# Nanobody variants against an Imm33 domain protein

The target is an Imm33 domain-containing immunity protein from Bacteroidota. Its binding site combines strands bearing exposed tyrosines with a loop of acidic and hydrophobic residues.

Target sequence: MASFFSDKKSSTSPQKAFKESNDTAVFTTKFVLDDKKEITYVTHESDDGAWQFFSDDEFMDFEKVAKVVGLGEIIERDRTVLELADMPIGHYAYRKNISDKWTVQRQEE

Starting nanobody: QLQLVESGGGLVQAGGSMRLSCAASRNVVEYRVGWHRQAPGKQRELVAKIFGTFTNYADSVKGRFTISRDNTKNTVYLQMNSLKVEDTAVYYCAAFRPSSGDYYWGQGTQVTVSS

Predicted complex (target, then binder):
């Protein structure tokens, strides 16, 4: 599928685009947003279709670290998340660091 | 909701080997699973962790310890070779799910390395 802003004939589009708008609310953490940690773990939740973007940091209380931002803000910070734009609900992706390739996996119930 | 049960600890002579098992009550594929240890009078420290195909080790155990998993048995292992007296500690299994922030700990298993 061509991106929503690209030429409909283009076979050279190098980047996927999310179906969600840049204004769509997504979750991340203060580690990613404030501490500028690399995004290494992404989920597309089966329950509500939410996108979540995490670093390698661990935490005990999600409510204390969680941040809500627009999807466009995540993309602006790290364009490599666009590689996951077609990841279906109920899947997650992980990588070692920003230079590594994403590995996509189905969530287990 | 997730229960972790460690086993395999005990007494071993220096230079020996031991394998710890962490049995999970359900699938932990999405979890970052790690082994931590706490020696007497010391703070608990991460020893090894596994997430997907990625593993990380504390410098003090690199080349001697190997973490692995068997998803068909919902079990994570810590193979400990060339054991030293300073490896004596209570070893804990822990699992963290980033998407929910859930963090679970086992009860621990004692490893005692005698000279």
């Amino acid at each position: 599928m061509a991106s929503f802003f690209s030429d409909k004939k283009s076979s050279t589009s190098p980047q996927k685009a999310f179906k969600e708008s840049n204004d769509t609310a997504v979750f991340t953490t203060k580690f990613v947003l404030d501490d500028k940690k690399e995004i290494t773990y992404v989920t597309h939740e089966s329950d509500d279709g939410a996108w979540q973007f995490f670093s390698d940091d661990e935490f005990m209380d999600f409510e204390k670290v969680a941040k809500v931002v627009g999807l466009g803000e995540i993309i602006e910070r790290d364009r490599t998340v666009l590689e996951l734009a077609d990841m279906p609900i109920g899947h997650y992706a992980y990588r070692k660091n920003i230079s590594d390739k994403w590995t996509v996996q189905r969530q287990e119930e | 909701q997730l229960q972790l049960v460690e086993s395999g600890g005990g007494l071993v002579q220096a230079g020996g080997s031991m394998r710890l098992s962490c049995a999970a009550s359900r699938n932990v594929v999405e979890y970052r699973v790690g082994w931590h240890r706490q020696a007497p009078g010391k703070q608990r420290e991460l020893v090894a962790k596994i997430f997907g195909t990625f593993t990380n080790y504390a410098d003090s155990v690199k080349g001697r310890f190997t973490i692995s998993r068997d998803n068909t048995k919902n079990t994570v292992y810590l193979q400990m070779n060339s054991l030293k007296v300073e490896d004596t500690a209570v070893y804990y299994c822990a699992a963290f799910r980033p998407s929910s922030g859930d963090y679970y700990w086992g009860q621990g298993t004692q490893v005692t390395v005698s000279s």

Every structure and every effect on binding described here comes from computation, and none from experiment. Residues are numbered sequentially along each chain, not by an antibody scheme.

In the starting model, binder E30 in CDR1 and binder F51 and F54 in CDR2 cover target Y41, Y92 and Y94. Binder R32 in CDR1 forms a salt bridge with target D56, while binder F96 and Y103 in CDR3 lie along the target loop from E58 to M60. Each candidate is made from, and compared with, the working design, meaning the best so far.

1. E30S makes the modelled interaction weaker. The binder's glutamate hydrogen-bonds to target Y41 and Q107 and rests against target Y92. The variant has no reliable pose, but serine is probably too short to reach those partners. The starting nanobody remains the working design.

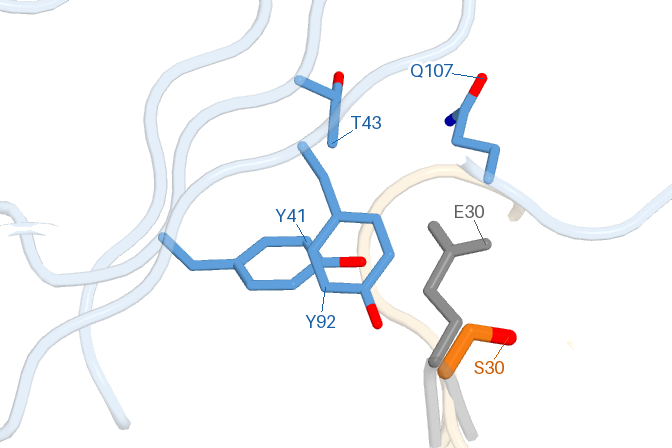
E30S beside target Y41, T43, Y92 and Q107, with the old side chain in gray, the new one in orange and target residues in blue. Here and below, any dashes link polar atoms that lie close in one sampled model; the discussion ignores those that don't recur across predictions.

2. With Y103K, predicted affinity decreases. This CDR3 tyrosine hydrogen-bonds to target E58 and lies against both E58 and M60. Lysine might seem a natural partner for a glutamate, but it cannot be placed with confidence, and its charge may not make up for the lost ring. The tyrosine stays.

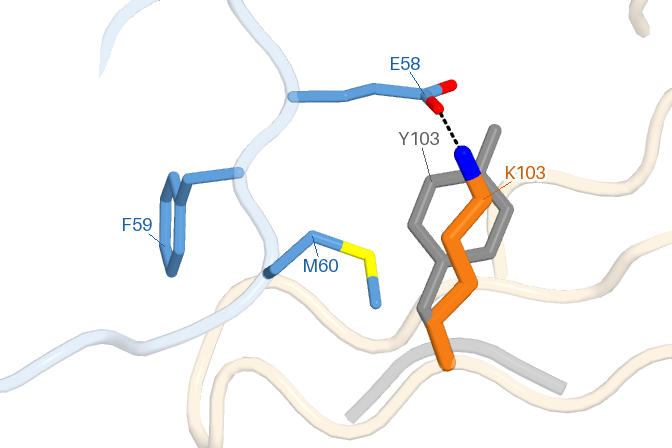
Y103K beside target E58, F59 and M60.

3. E30W+G52L+Y103N is expected to be a weaker binder. It removes the side chains that hydrogen-bond to target Y41, Q107 and E58, and adds a leucine in CDR2 where glycine only grazes target Y94. With no dependable model of the complex, the effect cannot be divided among the changes. None is kept.

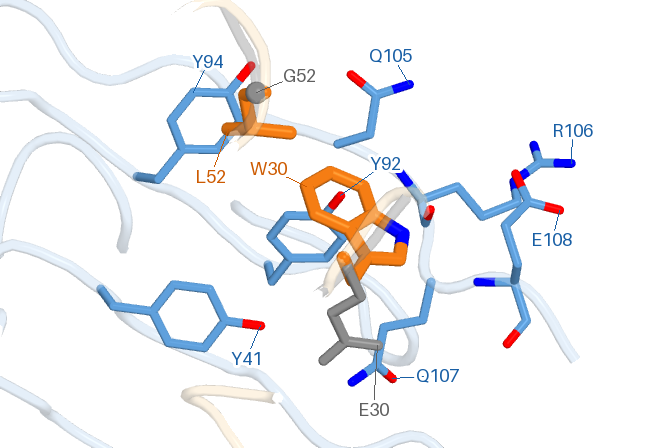
E30W+G52L laid onto the working design's pose, near target Y41, Y92, Y94, Q105 and Q107.

4. P98R makes the modelled interaction stronger. The CDR3 proline rests on target Y41 alone. Arginine keeps that contact, extends to target F54 and F59, hydrogen-bonds to the backbone of target S55 and forms a salt bridge with target D56. Binder R32 gives up its own bond to S55 and gains a salt bridge with target E58. A long, positive side chain appears well suited to reaching past aromatic rings into the acidic loop. P98R enters the working design.

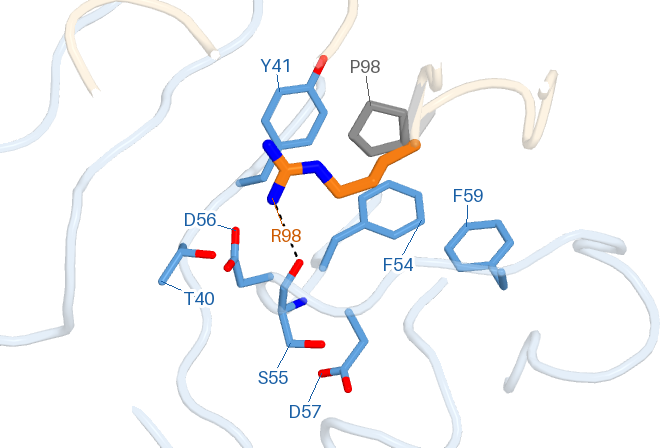
P98R among target Y41, F54, S55, D56 and F59.

5. For F96H, the predicted effect is strongly negative. The CDR3 phenylalanine sits against target E58 and F59. Histidine offers a more polar ring that may fit this surface poorly, although no trustworthy pose is available to show why. The change is dropped.

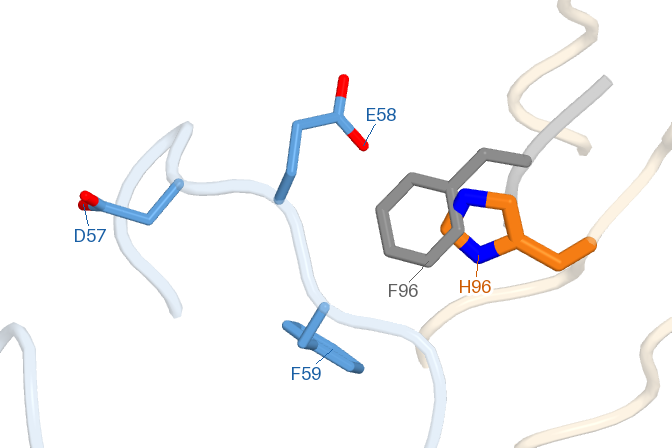
F96H beside target D57, E58 and F59.

6. With F96Y, predicted affinity decreases. Tyrosine retains the contacts with target E58 and F59 and adds a hydrogen bond to the F59 backbone, while binder R98 loses contact with target F54. Accommodating the hydroxyl may disturb neighbouring packing by more than the new bond repays. The working design is unchanged.

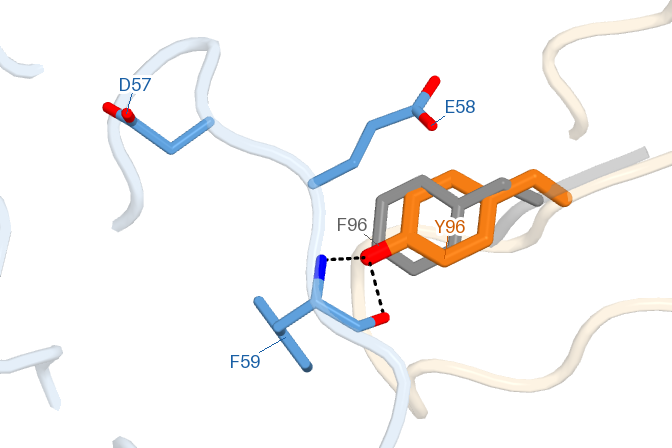
F96Y beside target D57, E58 and F59.

7. E30R is expected to be a much weaker binder. It removes the carboxylate that hydrogen-bonds to target Y41 and Q107, and the resulting pose is uncertain. Arginine has ample length but donates hydrogen bonds where glutamate accepts them. Together with the serine result, this suggests that both reach and acceptor chemistry matter. The glutamate is retained.

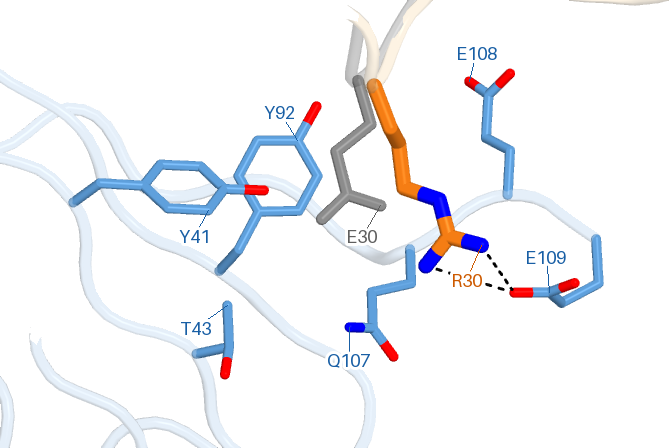
E30R near target Y41, Y92, Q107, E108 and E109.

8. For V29D, the predicted effect is positive. The CDR1 valine only brushes target Y92, whereas the aspartate variant hydrogen-bonds to that tyrosine through its own backbone. Neighbouring binder E30 also settles against target Q107. Since the new bond does not use the side chain, the benefit may come from a shift in how CDR1 sits. V29D is carried forward.

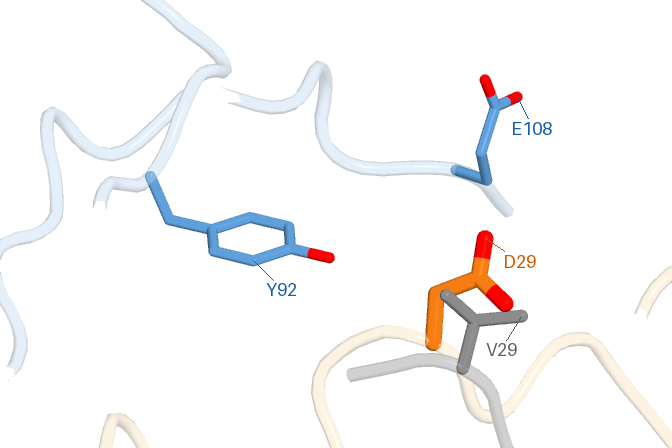
V29D near target Y92 and E108.

9. With G52W+F96N+R97S, predicted affinity increases. Where glycine hardly meets target Y94, tryptophan lies against target Y92, Y94 and Q105 and hydrogen-bonds to Y92. Asparagine trades the phenylalanine's packing for a hydrogen bond to the backbone of target F59. Binder R97 only skims target E109, and its serine replacement makes no lasting contact. Elsewhere, binder K49 replaces binder R32 in the salt bridge with target E58, binder R98 gains a hydrogen bond to target T40, and binder E30 is no longer close to the like charge of target E45. The tryptophan's broad contact is a plausible contributor, but this candidate cannot separate the changes. All three join the working design.

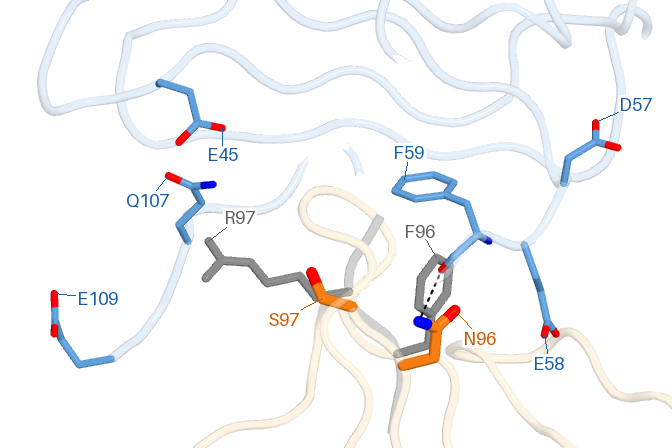
F96N+R97S near target E45, D57, E58, F59, Q107 and E109.

10. F54L makes the modelled interaction stronger. The binder's CDR2 phenylalanine touches target Y94, R95 and K96, and leucine keeps only Y94 and K96. The contacts do not explain the gain, though a smaller hydrophobic side chain may fit here more easily. F54L is adopted.

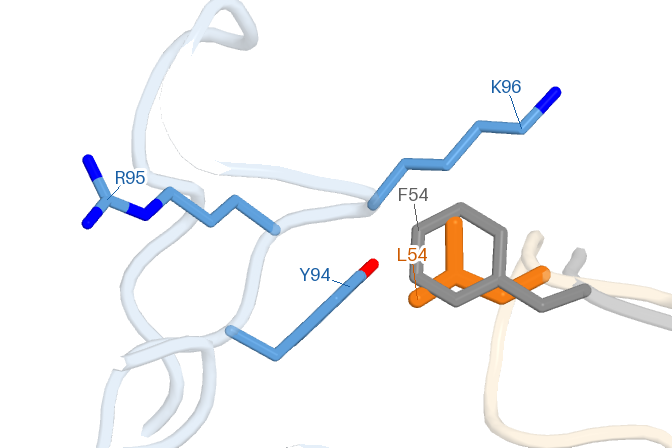
Binder F54L beside target Y94, R95 and K96.

11. For D29V+N96Y+R98Y, the predicted effect is strongly negative. Restoring valine removes a negative charge near target E108. However, the candidate also gives up the asparagine that bonds to target F59 and the arginine that links target T40, S55 and D56. No reliable pose emerges, so the loss of the arginine's salt bridge is only one possible cause. The candidate is set aside.

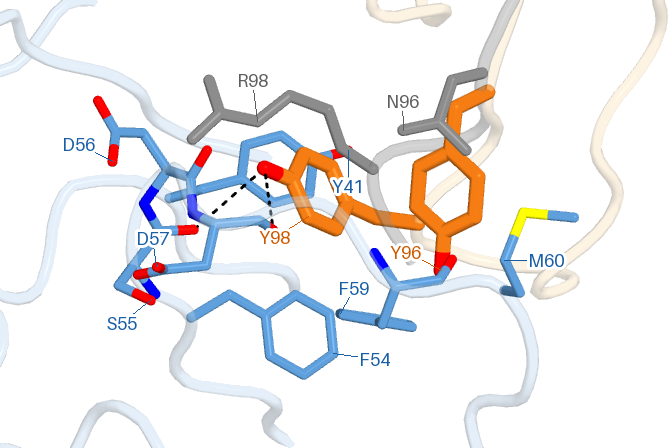
N96Y+R98Y among target Y41, F54, S55, D56, F59 and M60.

12. F51G+G101D+Y103K is expected to be a much weaker binder. It strips one ring from target Y41 and Y94 and another from target M60. It also puts an acid where glycine sits at the fringe of target F59, M60 and D61. Lost packing and charge repulsion could both contribute, but the variant's placement is uncertain. None of these changes is kept.

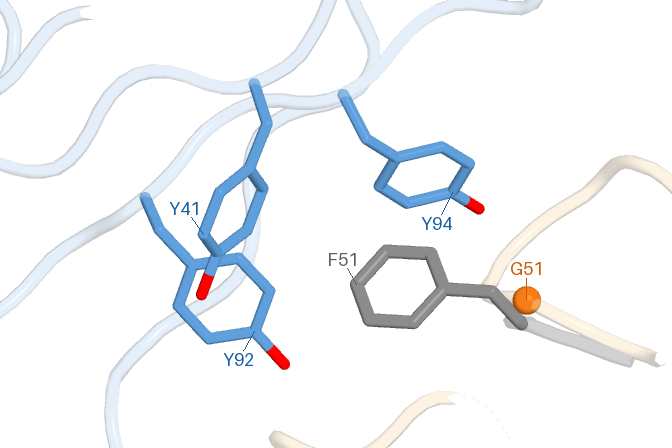
F51G laid onto the working design's pose, near target Y41, Y92 and Y94.

13. With S99Y, predicted affinity decreases sharply. In the working design, this small CDR3 residue is tucked against target F54. A tyrosine ring may be too large for the space, though there is no dependable structure to confirm crowding. The serine stays.

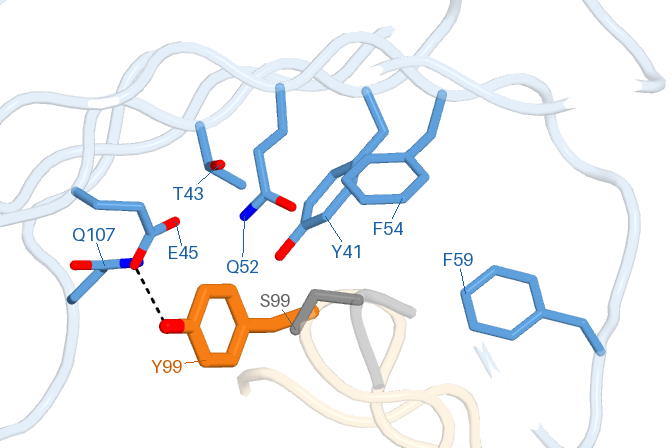
S99Y among target Y41, T43, E45, Q52, F54 and F59.

14. E30S, now made in the current working design, leaves the modelled interaction much weaker. Glutamate hydrogen-bonds to target Y41 and Q107 and lies against target Y92 and Q107, while serine makes only glancing contact with Y41. This supports the inference from candidate 1 that serine lacks the reach, and the intervening changes do not compensate. The glutamate is again retained.

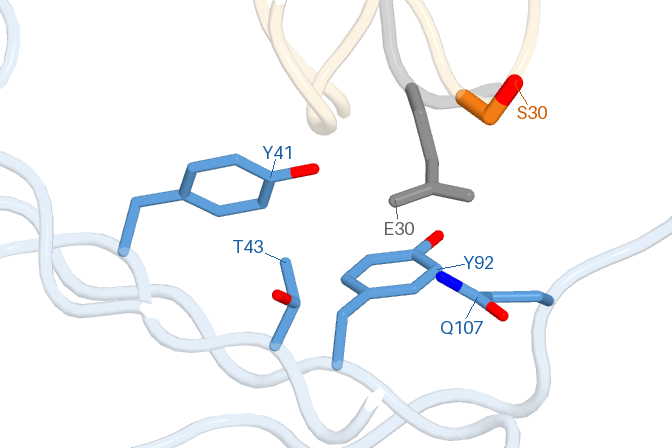
E30S beside target Y41, T43, Y92 and Q107.

15. For R98Q, the predicted effect is strongly negative. Glutamine still rests on target Y41 but loses the salt bridge with target D56 and the hydrogen bonds to target T40 and S55. Binder E30 also loses its bonds to target Y41 and Q107, and new contacts from binder F51 and Y103 do not make up the difference. The arginine seems both to supply charge and to steady the surrounding interface, and it stays.

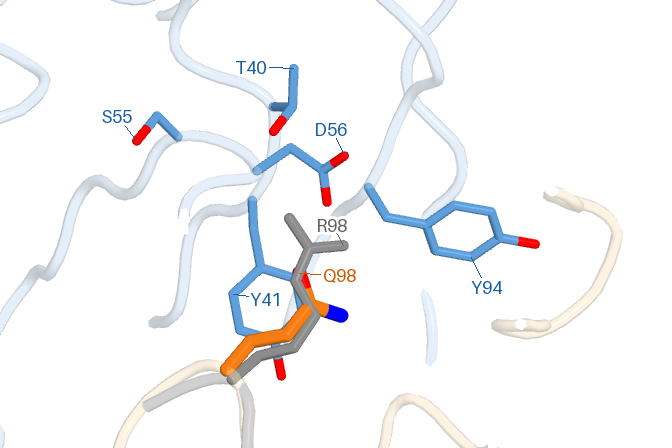
R98Q among target T40, Y41, S55, D56 and Y94.

16. N96F makes the modelled interaction much weaker. The restored phenylalanine again lies against target E58 and F59, and binder R32 and Y103 renew their polar contacts with E58. Lost are the hydrogen bond to the target F59 backbone and the salt bridge from binder K49 to target E58. This reversal isolates one change from candidate 9: asparagine is favored in this background, perhaps because it bonds to the backbone while leaving room for the lysine. It is kept.

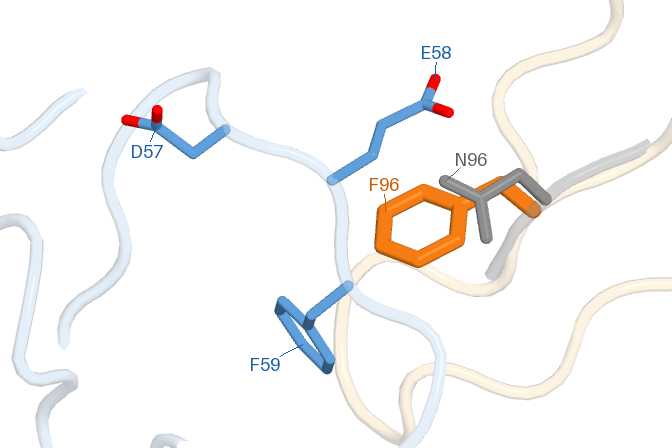
N96F beside target D57, E58 and F59.

17. With F51L, predicted affinity decreases sharply. The CDR2 phenylalanine lies against target Y41 and Y94, whereas leucine loses both and only grazes target D56. Binder R32 also loses its salt bridge with D56, amid other shifts in CDR1. The flat ring probably spans the tyrosines in a way that leucine cannot. The change is dropped.

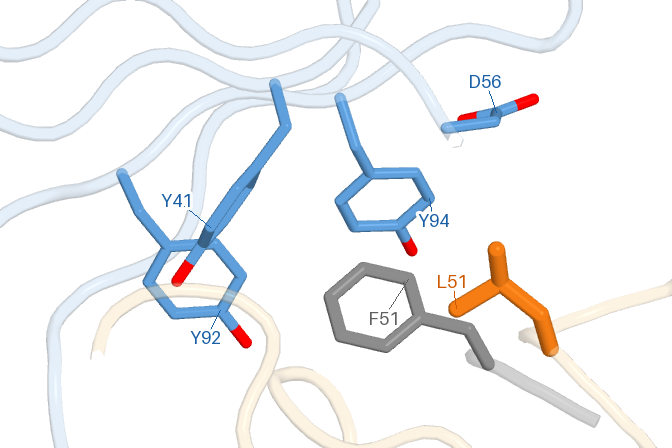
F51L near target Y41, D56, Y92 and Y94.

The best design overall is candidate 10, which carries V29D+G52W+F54L+F96N+R97S+P98R. Its interface is modelled with confidence, and it is expected to be a much stronger binder than the starting nanobody.

Final sequence: QLQLVESGGGLVQAGGSMRLSCAASRNVDEYRVGWHRQAPGKQRELVAKIFWTLTNYADSVKGRFTISRDNTKNTVYLQMNSLKVEDTAVYYCAANSRSSGDYYWGQGTQVTVSS

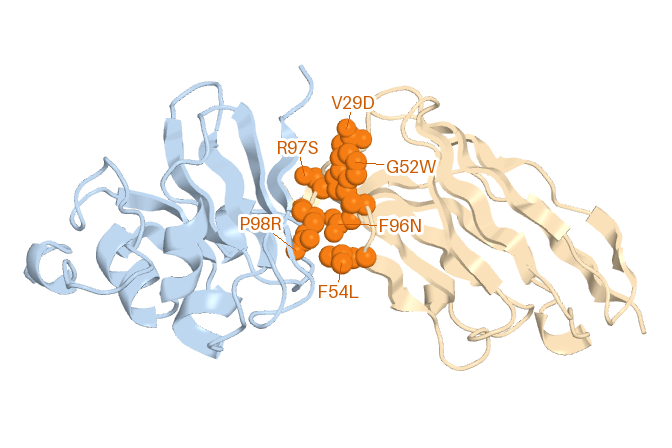
The whole final complex, with the target in pale blue, the binder in pale orange and side chains that differ from the start as orange spheres.

Over the target's tyrosines, the predictions favor a glutamate at binder position 30 to hydrogen-bond with target Y41 and Q107, and an aromatic ring at binder position 51 to span target Y41 and Y94. Binder W52 extends this packing to target Y92 and Q105, although it is never tested alone. Leucine is preferred to phenylalanine at binder position 54, the opposite of position 51. Aspartate is preferred to valine at binder position 29, despite ending up near target E108.

Along the acidic loop, the predictions favor positive side chains and hydrogen bonds to the target backbone. Binder R98 has the clearest support, pairing with target D56 alongside binder R32, while binder K49 pairs with target E58. In the rest of the binder's CDR3, the preferred residues are a compact asparagine at 96, a small serine at 99 and a tyrosine at 103 against target M60.

The binder changes to avoid, according to these models, are shortening E30 or reversing its charge, neutralizing R98, removing the rings of F51 or Y103, and placing a ring at position 96 or 99. An added hydrogen bond or an apparently complementary charge does not assure a predicted gain, so each change is best judged together with the contacts it displaces.